The target was a DUF721 domain-containing protein from Thermodesulfobacteriota.

Target sequence: MRQWKKIQEVLRAVIDISSAISTVMSRLKKLSDGHYVELLTFKKDRSIRIVKISDGELLVVESGYARERLQVAPDKLKTTLKKLIKKEFPRSNKLHLNFGEQPDS

Starting nanobody, numbered sequentially along the chain: QVQLQESGGGLVQAGGSLRLSCAGSGRLSDFYSVAWFRQAPGKEREFVSSIWKKDNITVYRDSVKGRFTIARDNAANAVYLQMNSLKPEDTAVYYCAARSTAFSASYWGQGTQVTVSS

Predicted structure:
């Protein structure tokens, strides 16, 4: 039963870019393995998705000006997000916040 | 299918050391990551440490940083967890887990008991 997907759709929000990193860090603490937190531009044409593989393994998926997949250690996530937010969201004031279960690849 | 087997657990006094080994039926260096988890009675399984195929990046749970070291030995086809300065709160069954891709389910070993007496 995929109840979390429906919960993800209900919990979508728009947040100020100034809150993006703290919000992602806070949500990842309680996120189940195989789930993600995602930031998108207001037009939803660029995104940064953080997938929790496990407490010790994160995958950051950049989809915008660049398309990259980055293995990121938890203690390096904040620094990585600062760089990616500056790169992908240079003119954004607000971002969509999204959550969900990462599909099997 | 890959099979993993942990070894090296046992009973040790607080302040002591143990080295856990994880051996696999497939080449462990080809996995996206190999990790150690632990589970104490009545508690949820928790991450301890991992070593990644990419650049042999190592990750540690904060409570074990400086005391535990994860390492890969490709010649022996093994991943080790050197546990120093053991504390009673390190008592748990330790599991090795390997993930072939970022999105695949992990292969798990059977676990090895570590008991740290005061």
């Amino acid at each position: 039963m995929r109840q979390w997907k429906k919960i993800q759709e209900v919990l979508r929000a728009v947040i100020d870019i100034s809150s993006a990193i703290s919000t992602v860090m806070s949500r990842l603490k309680k996120l189940s393995d195989g789930h993600y937190v995602e930031l998108l531009t207001f037009k939803k044409d660029r995104s940064i998705r953080i997938v929790k593989i496990s407490d010790g393994e994160l995958l950051v998926v950049e989809s915008g000006y660049a398309r990259e997949r980055l293995q990121v250690a938890p203690d390096k996530l904040k620094t990585t997000l600062k760089k990616l937010i500056k790169k992908e969201f240079p003119r954004s004031n607000k971002l969509h916040l999204n959550f969900g279960e990462q599909p099997d690849s | 299918q890959v099979q993993l087997q942990e070894s090296g657990g046992g009973l040790v006094q607080a302040g002591g050391s143990l080295r856990l080994s994880c051996a696999g039926s497939g080449r462990l260096s080809d996995f996206y990551s190999v990790a150690w988890f632990r589970q104490a009675p009545g508690k949820e399984r928790e991450f301890v440490s991992s070593i990644w195929k990419k650049d042999n990046i190592t990750v540690y749970r904060d409570s074990v940083k400086g005391r535990f070291t994860i390492a890969r030995d490709n010649a022996a086809n093994a991943v080790y967890l050197q546990m120093n300065s053991l504390k009673p709160e390190d008592t748990a069954v330790y599991y090795c887990a390997a993930r072939s891709t970022a999105f695949s389910a992990s292969y798990w070993g059977q676990g090895t008991q570590v008991t740290v007496s005061s």

All structures and effects on binding described here came from computational prediction, and none was measured in a laboratory.

## Variant 1: positions 32, 103 and 104

Three binder mutations were made together: Y to F at position 32 in CDR1 and, in CDR3, F to L at position 103 and S to R at position 104. The variant ranked better and became the working design.

The starting nanobody could not be placed reliably on the target. Now its F32 rested against target Q71, its R104 formed a salt bridge with target D104, and its L103 grazed target I53, R69, Q102 and S105. The new charge pair may have helped settle the binder, but no single mutation could be credited.

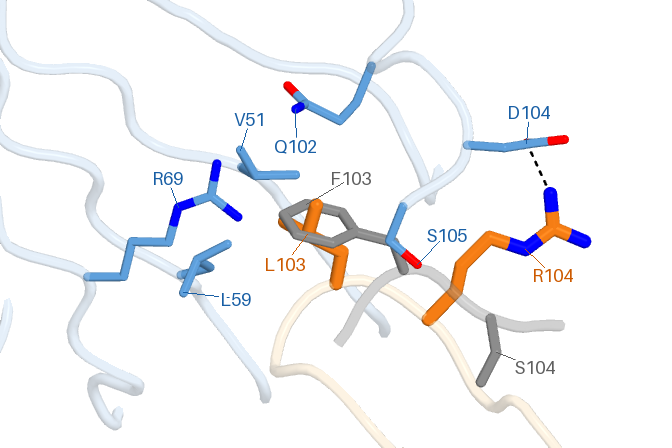
F to L at position 103 and S to R at position 104, with old side chains in gray, new ones in orange and target residues, including Q102 and D104, in blue. These views use one predicted model apiece and draw its polar contacts as dashes; a bond that most other predictions lack is treated as absent in the text.

## Variant 2: position 99

Changing R to K at position 99 in CDR3 had a negative predicted effect. R99 had formed a salt bridge with target E57, and with lysine the binder lost its defined placement. Positive charge alone was apparently insufficient, perhaps because arginine reaches farther and offers several hydrogen bond donors to a carboxylate.

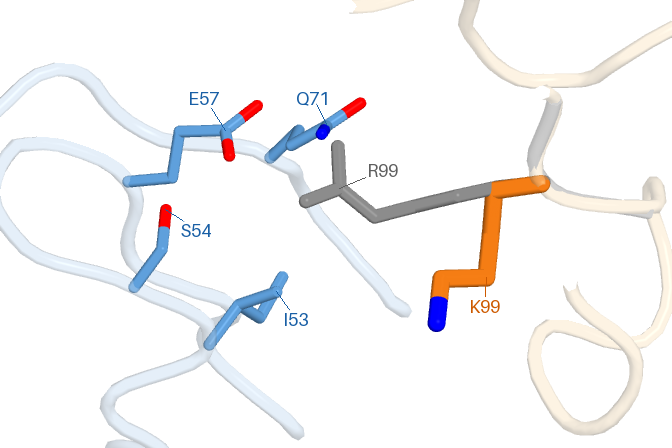
R to K at position 99, overlaid on the earlier design's pose, near target I53 and E57.

## Variant 3: position 33

The mutation S to T at position 33 in CDR1 was computed to be unfavorable. S33 had no consistent contact with the target, so the contacts did not explain why the modelled complex became uncertain. Threonine's extra methyl group may have crowded its neighbors.

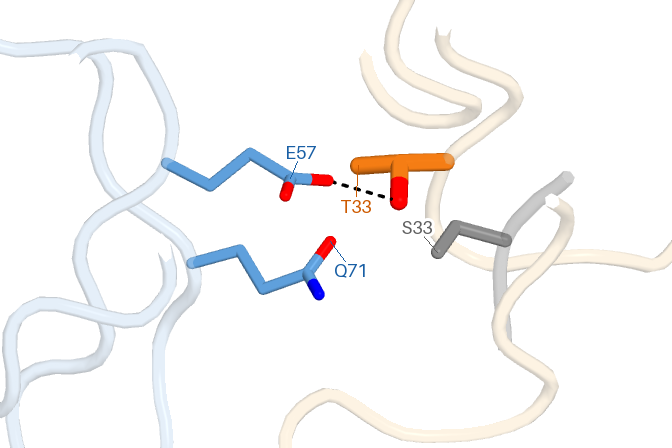
S to T at position 33, with target E57 and Q71.

## Variant 4: positions 99, 101 and 102

This variant combined R to Q at position 99, T to V at position 101 and A to P at position 102. It ranked far worse.

In the working design, R99 paired with target E57, T101 brushed target S105 and A102 lay against target L59. The variant gave no dependable arrangement. Glutamine cannot form a salt bridge and proline restricts the backbone, but the three effects could not be separated.

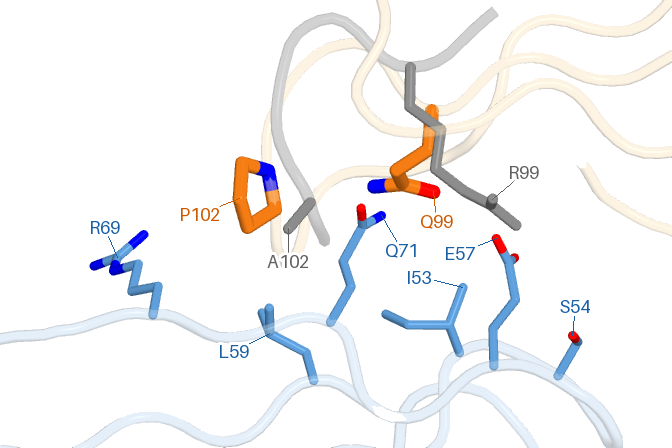
A to P at position 102 and R to Q at position 99, near target I53, E57 and L59.

## Variant 5: positions 33, 103 and 104

S to N at position 33 was combined with two reversions, L to F at position 103 and R to S at position 104. The predicted effect was negative.

The binder no longer docked convincingly. The reversions removed R104, the partner of target D104, and replaced the lightly contacting L103. Because position 33 also changed, the result did not establish that either CDR3 residue was needed.

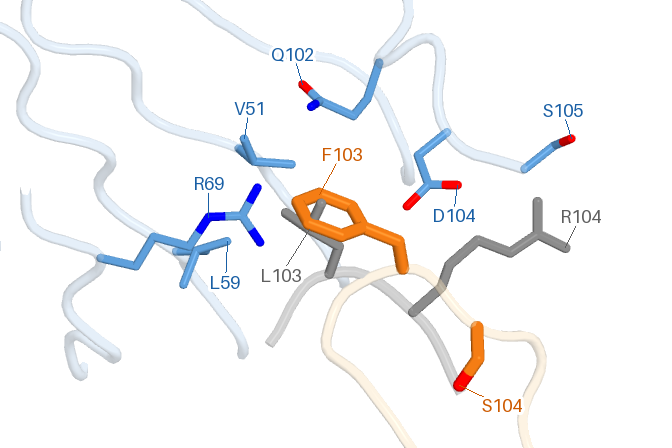
L to F at position 103 and R to S at position 104, near target Q102, D104 and S105.

## Variant 6: position 50

In CDR2, S to R at position 50 was expected to reduce affinity greatly. The S50 hydroxyl had made a hydrogen bond to target E57. Arginine might seem a natural partner for that glutamate, yet no reliable complex emerged. It was probably too large for a spot where binder R99 already engaged the same carboxylate.

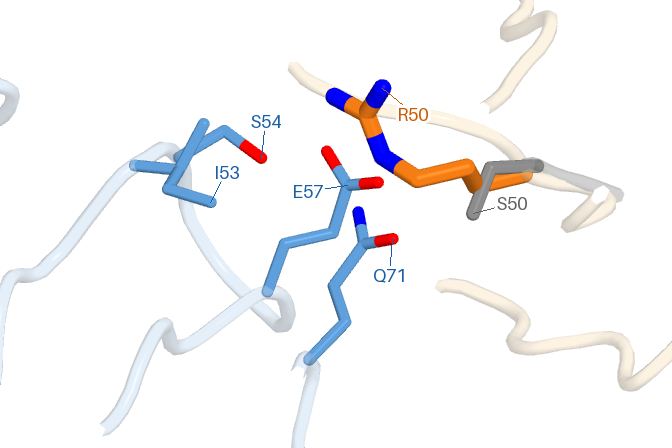
S to R at position 50, superimposed on the earlier design's pose, near target E57 and Q71.

## Variant 7: position 50

With S to D at position 50, the design ranked far worse, and its position on the target became uncertain. Aspartate is fairly small, but it replaced a hydrogen bond donor with a negative charge that would be likely to repel target E57.

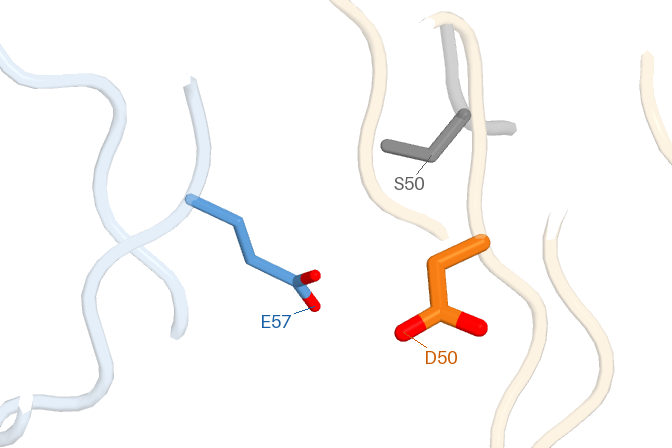
S to D at position 50, with target E57.

## Variant 8: position 50

The mutation S to K at position 50 was computed to be strongly unfavorable. Like arginine, lysine left the binder without a clear binding mode. A complementary charge on a long chain apparently could not replace the short hydrogen bond from serine to target E57.

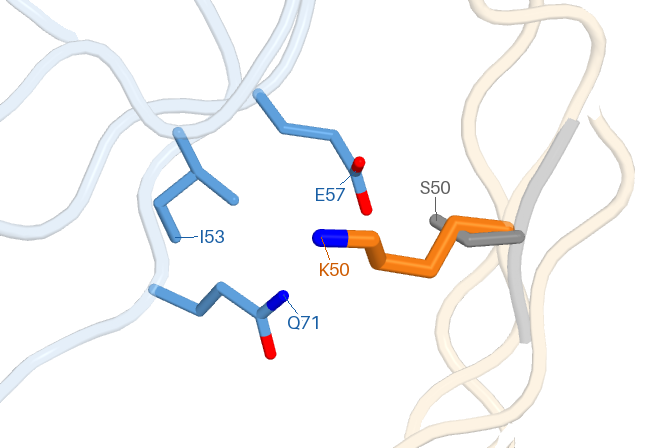
S to K at position 50, laid over the earlier design's pose, with target I53, E57 and Q71.

## Variant 9: position 99

For R to P at position 99, the predicted effect was strongly negative. Proline could not maintain the salt bridge to target E57, and no trustworthy placement remained. Loss of the charge, possibly compounded by a distorted CDR3 backbone, would explain a heavier penalty than lysine incurred.

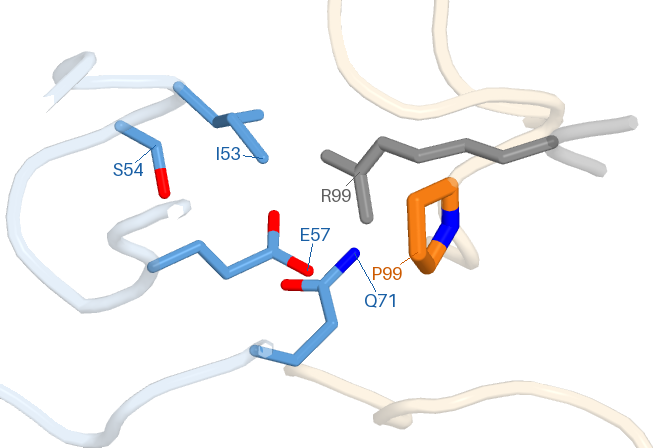
R to P at position 99, near target I53, S54 and E57.

## Variant 10: position 50

The variant carrying S to F at position 50 ranked far worse and had no settled orientation on the target. Phenylalanine offered target E57 a bulky nonpolar ring in place of a hydroxyl, so both size and lost hydrogen bonding plausibly counted against it.

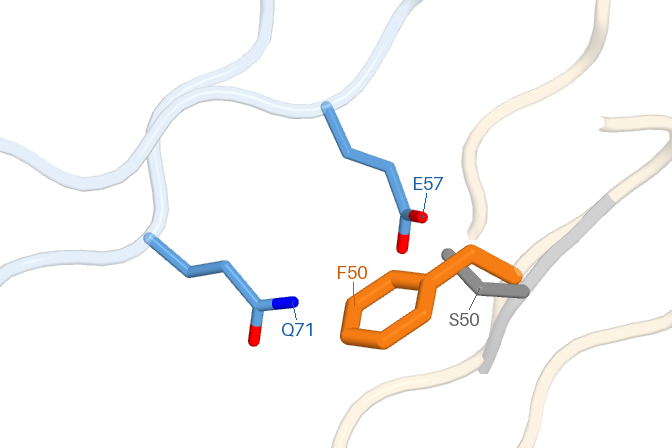
S to F at position 50, overlaid on the earlier design's pose, with target E57 and Q71.

## Variant 11: position 33

Changing S to M at position 33 was expected to reduce affinity sharply. Serine had no persistent target contact to lose, yet the complex became poorly defined. The larger penalty for methionine than for threonine suggested that space here was limited.

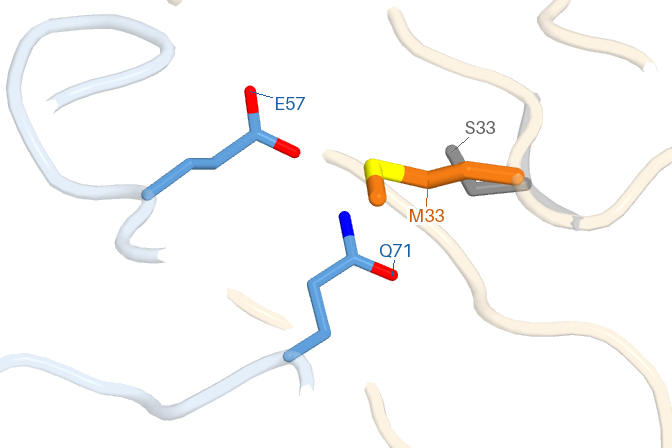
S to M at position 33, placed on the earlier design's pose, with target E57 and Q71.

## Variant 12: position 52

The CDR2 mutation W to S at position 52 had an essentially neutral predicted effect and was not carried forward.

W52 had packed against target Q71 and V72, whereas serine only skimmed Q71. Elsewhere, binder F32 gained packing against target L59, binder S50 a hydrogen bond to target Q71, and binder K54 a salt bridge with target E68. These gains may have offset the loss of the large ring.

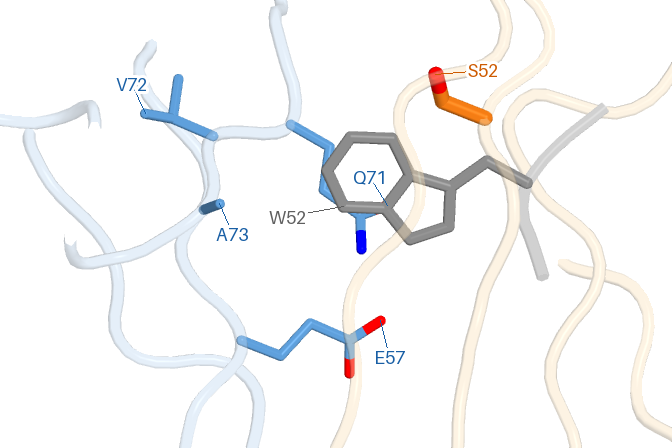
W to S at position 52, near target Q71 and V72.

## Variant 13: position 32

The mutation F to G at position 32 ranked worse. The phenyl ring had lain against target Q71, and without it the binder could not be positioned with confidence. Glycine removed that packing surface and may also have loosened CDR1.

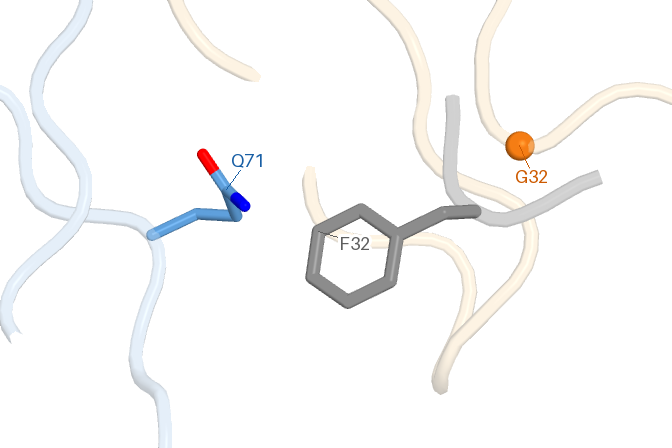
F to G at position 32, with target Q71.

## Variant 14: position 59

In CDR2, V to Y at position 59 was computed to be favorable and entered the working design.

Valine had packed only against target G56. Tyrosine also reached target E57, Q71, V72 and A73, and made a hydrogen bond to the backbone of V72. A broad ring with a polar tip suits a strand with accessible backbone groups. This gain apparently outweighed the loss of packing between binder F32 and target Q71, and between binder A102 and target L59.

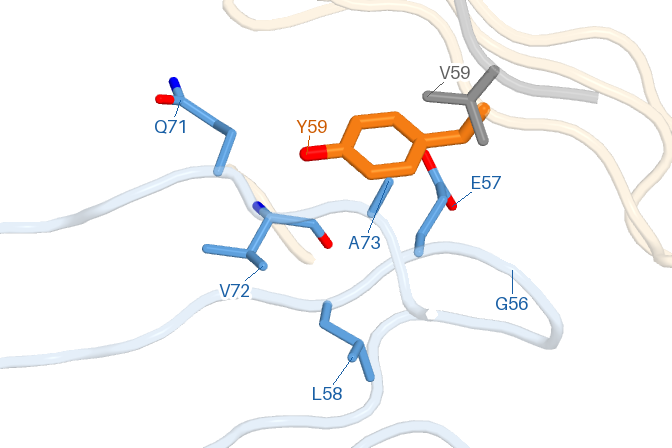
V to Y at position 59, near target G56, E57, Q71, V72 and A73.

## Variant 15: position 52

Changing W to N at position 52 was expected to enhance affinity greatly, and this variant became the working design.

With Y59 present, W52 had packed against target I53, E57, L59 and Q71 and formed a hydrogen bond to E57. Asparagine instead made a hydrogen bond to target Q71, a natural partner because both amides can donate and accept. Binder Y59 gained a hydrogen bond to the Q71 backbone, while binder A102 and L103 settled against target I53 and V51, respectively. Packing was lost between binder K54 and target Q71, and between binder Y59 and target G56.

Removing the bulky ring may have let the surrounding loops fit better. Serine had been neutral, suggesting that the amide mattered too, although serine was tested before Y59 was introduced.

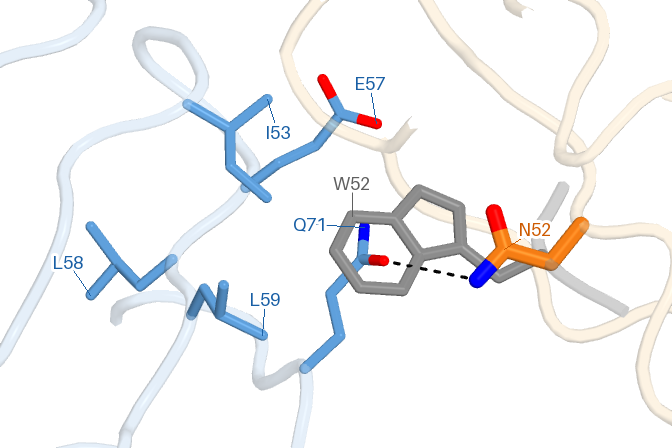
W to N at position 52, near target I53, E57, L59 and Q71.

## Variant 16: position 32

The reversion F to Y at position 32 had a positive predicted effect and was kept in the working design. By this stage F32 made only glancing contact with target Q71, whereas tyrosine formed a hydrogen bond to it. The added hydroxyl was the likely source of the gain, showing why a starting residue can merit another test once its surroundings have changed.

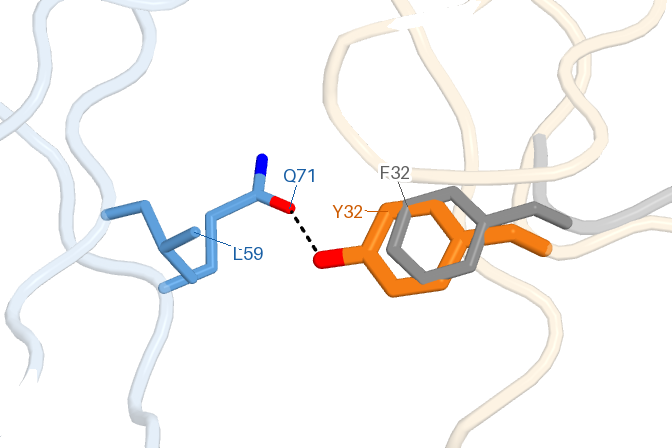
F to Y at position 32, with target L59 and Q71.

## Variant 17: positions 32, 102 and 103

Y to L at position 32, A to Q at position 102 and L to K at position 103 were introduced together. The combination ranked far worse.

Binder Y32 had bonded to target Q71, binder A102 had rested on target I53, and binder L103 had covered target V51, I53 and Q102. No credible docking survived. Leucine lacked the hydroxyl, and the other mutations brought polar groups to a largely hydrophobic patch, so any of the three could have contributed.

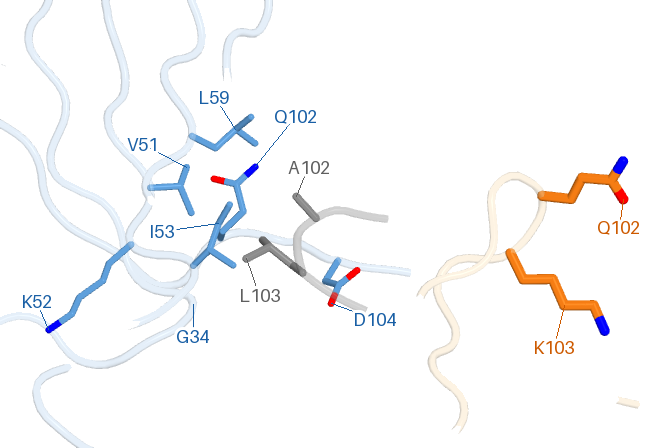
L to K at position 103 and A to Q at position 102, overlaid on the earlier design's pose, near target V51, I53 and Q102.

## Variant 18: position 99

The mutation R to N at position 99 was computed to be highly unfavorable. Short, neutral asparagine could not reproduce the salt bridge to target E57, and the binding mode became uncertain. The contacts gained elsewhere had apparently not made arginine dispensable.

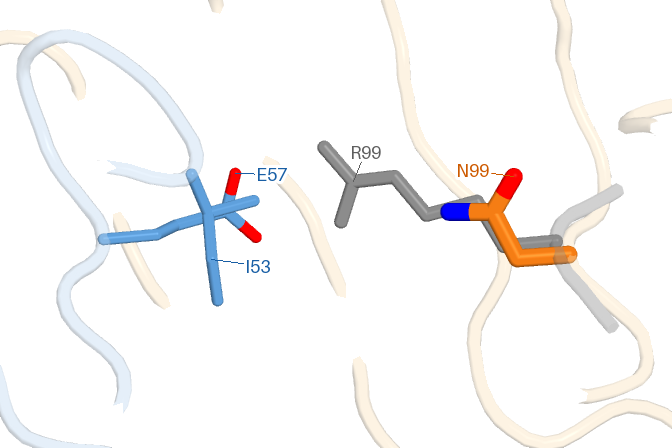
R to N at position 99, superimposed on the earlier design's pose, with target I53 and E57.

## Variant 19: position 50

For S to H at position 50, the predicted effect was strongly negative. S50 had still been bonded to target E57, and its replacement left no well-defined complex. Histidine can donate a hydrogen bond, so the result suggested that serine's small size and geometry mattered as well.

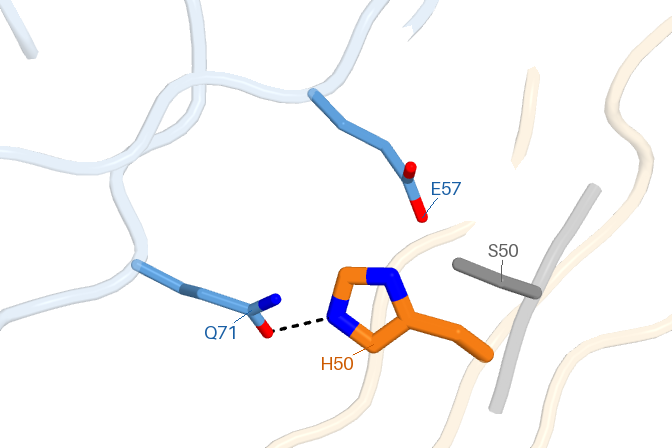
S to H at position 50, with target E57 and Q71.

## The final design and what the target favored

The best design was variant 16, which ranked far better than the start and had a confidently predicted interface. It carried W to N at position 52, V to Y at position 59, F to L at position 103 and S to R at position 104.

Final sequence: QVQLQESGGGLVQAGGSLRLSCAGSGRLSDFYSVAWFRQAPGKEREFVSSINKKDNITYYRDSVKGRFTIARDNAANAVYLQMNSLKPEDTAVYYCAARSTALRASYWGQGTQVTVSS

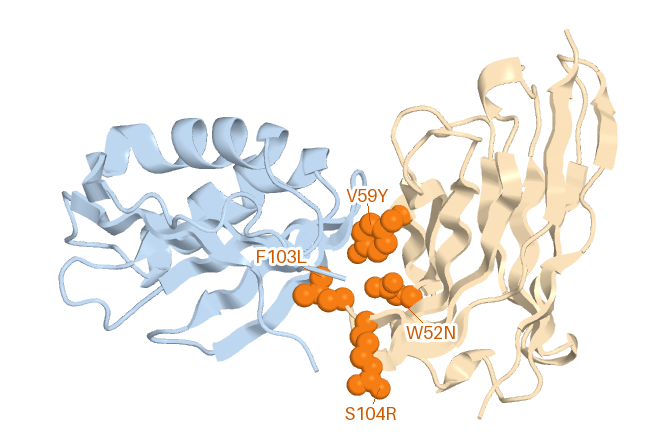
The whole final complex, with the target in pale blue, the binder in pale orange and side chains that differ from the start as orange spheres.

The predictions favored a binder that satisfied two polar target residues. Target E57 was best served by a salt bridge from R99 and a hydrogen bond from the small S50. Target Q71 took hydrogen bonds from Y32 and N52 and, through its backbone, from Y59, whose ring also covered target E57, V72 and A73.

Beside this network, the binder's nonpolar A102 and L103 suited the patch around target V51 and I53, although neither was tested alone. Two unmutated framework residues completed the interface: F47 lay against target S54, G56 and E57, and K65 formed a salt bridge with target D75. Binder R104 was retained, but its early salt bridge was not among the final contacts, leaving its value uncertain.

The predictions disfavored every replacement tried for binder R99, even lysine, along with larger or charged residues at position 50, larger residues at position 33 and glycine at position 32. Long polar side chains at positions 102 and 103 were suspect on weaker evidence. Overall, they favored preserving both partners of target E57 while surrounding target Q71 with well-placed hydroxyl and amide groups.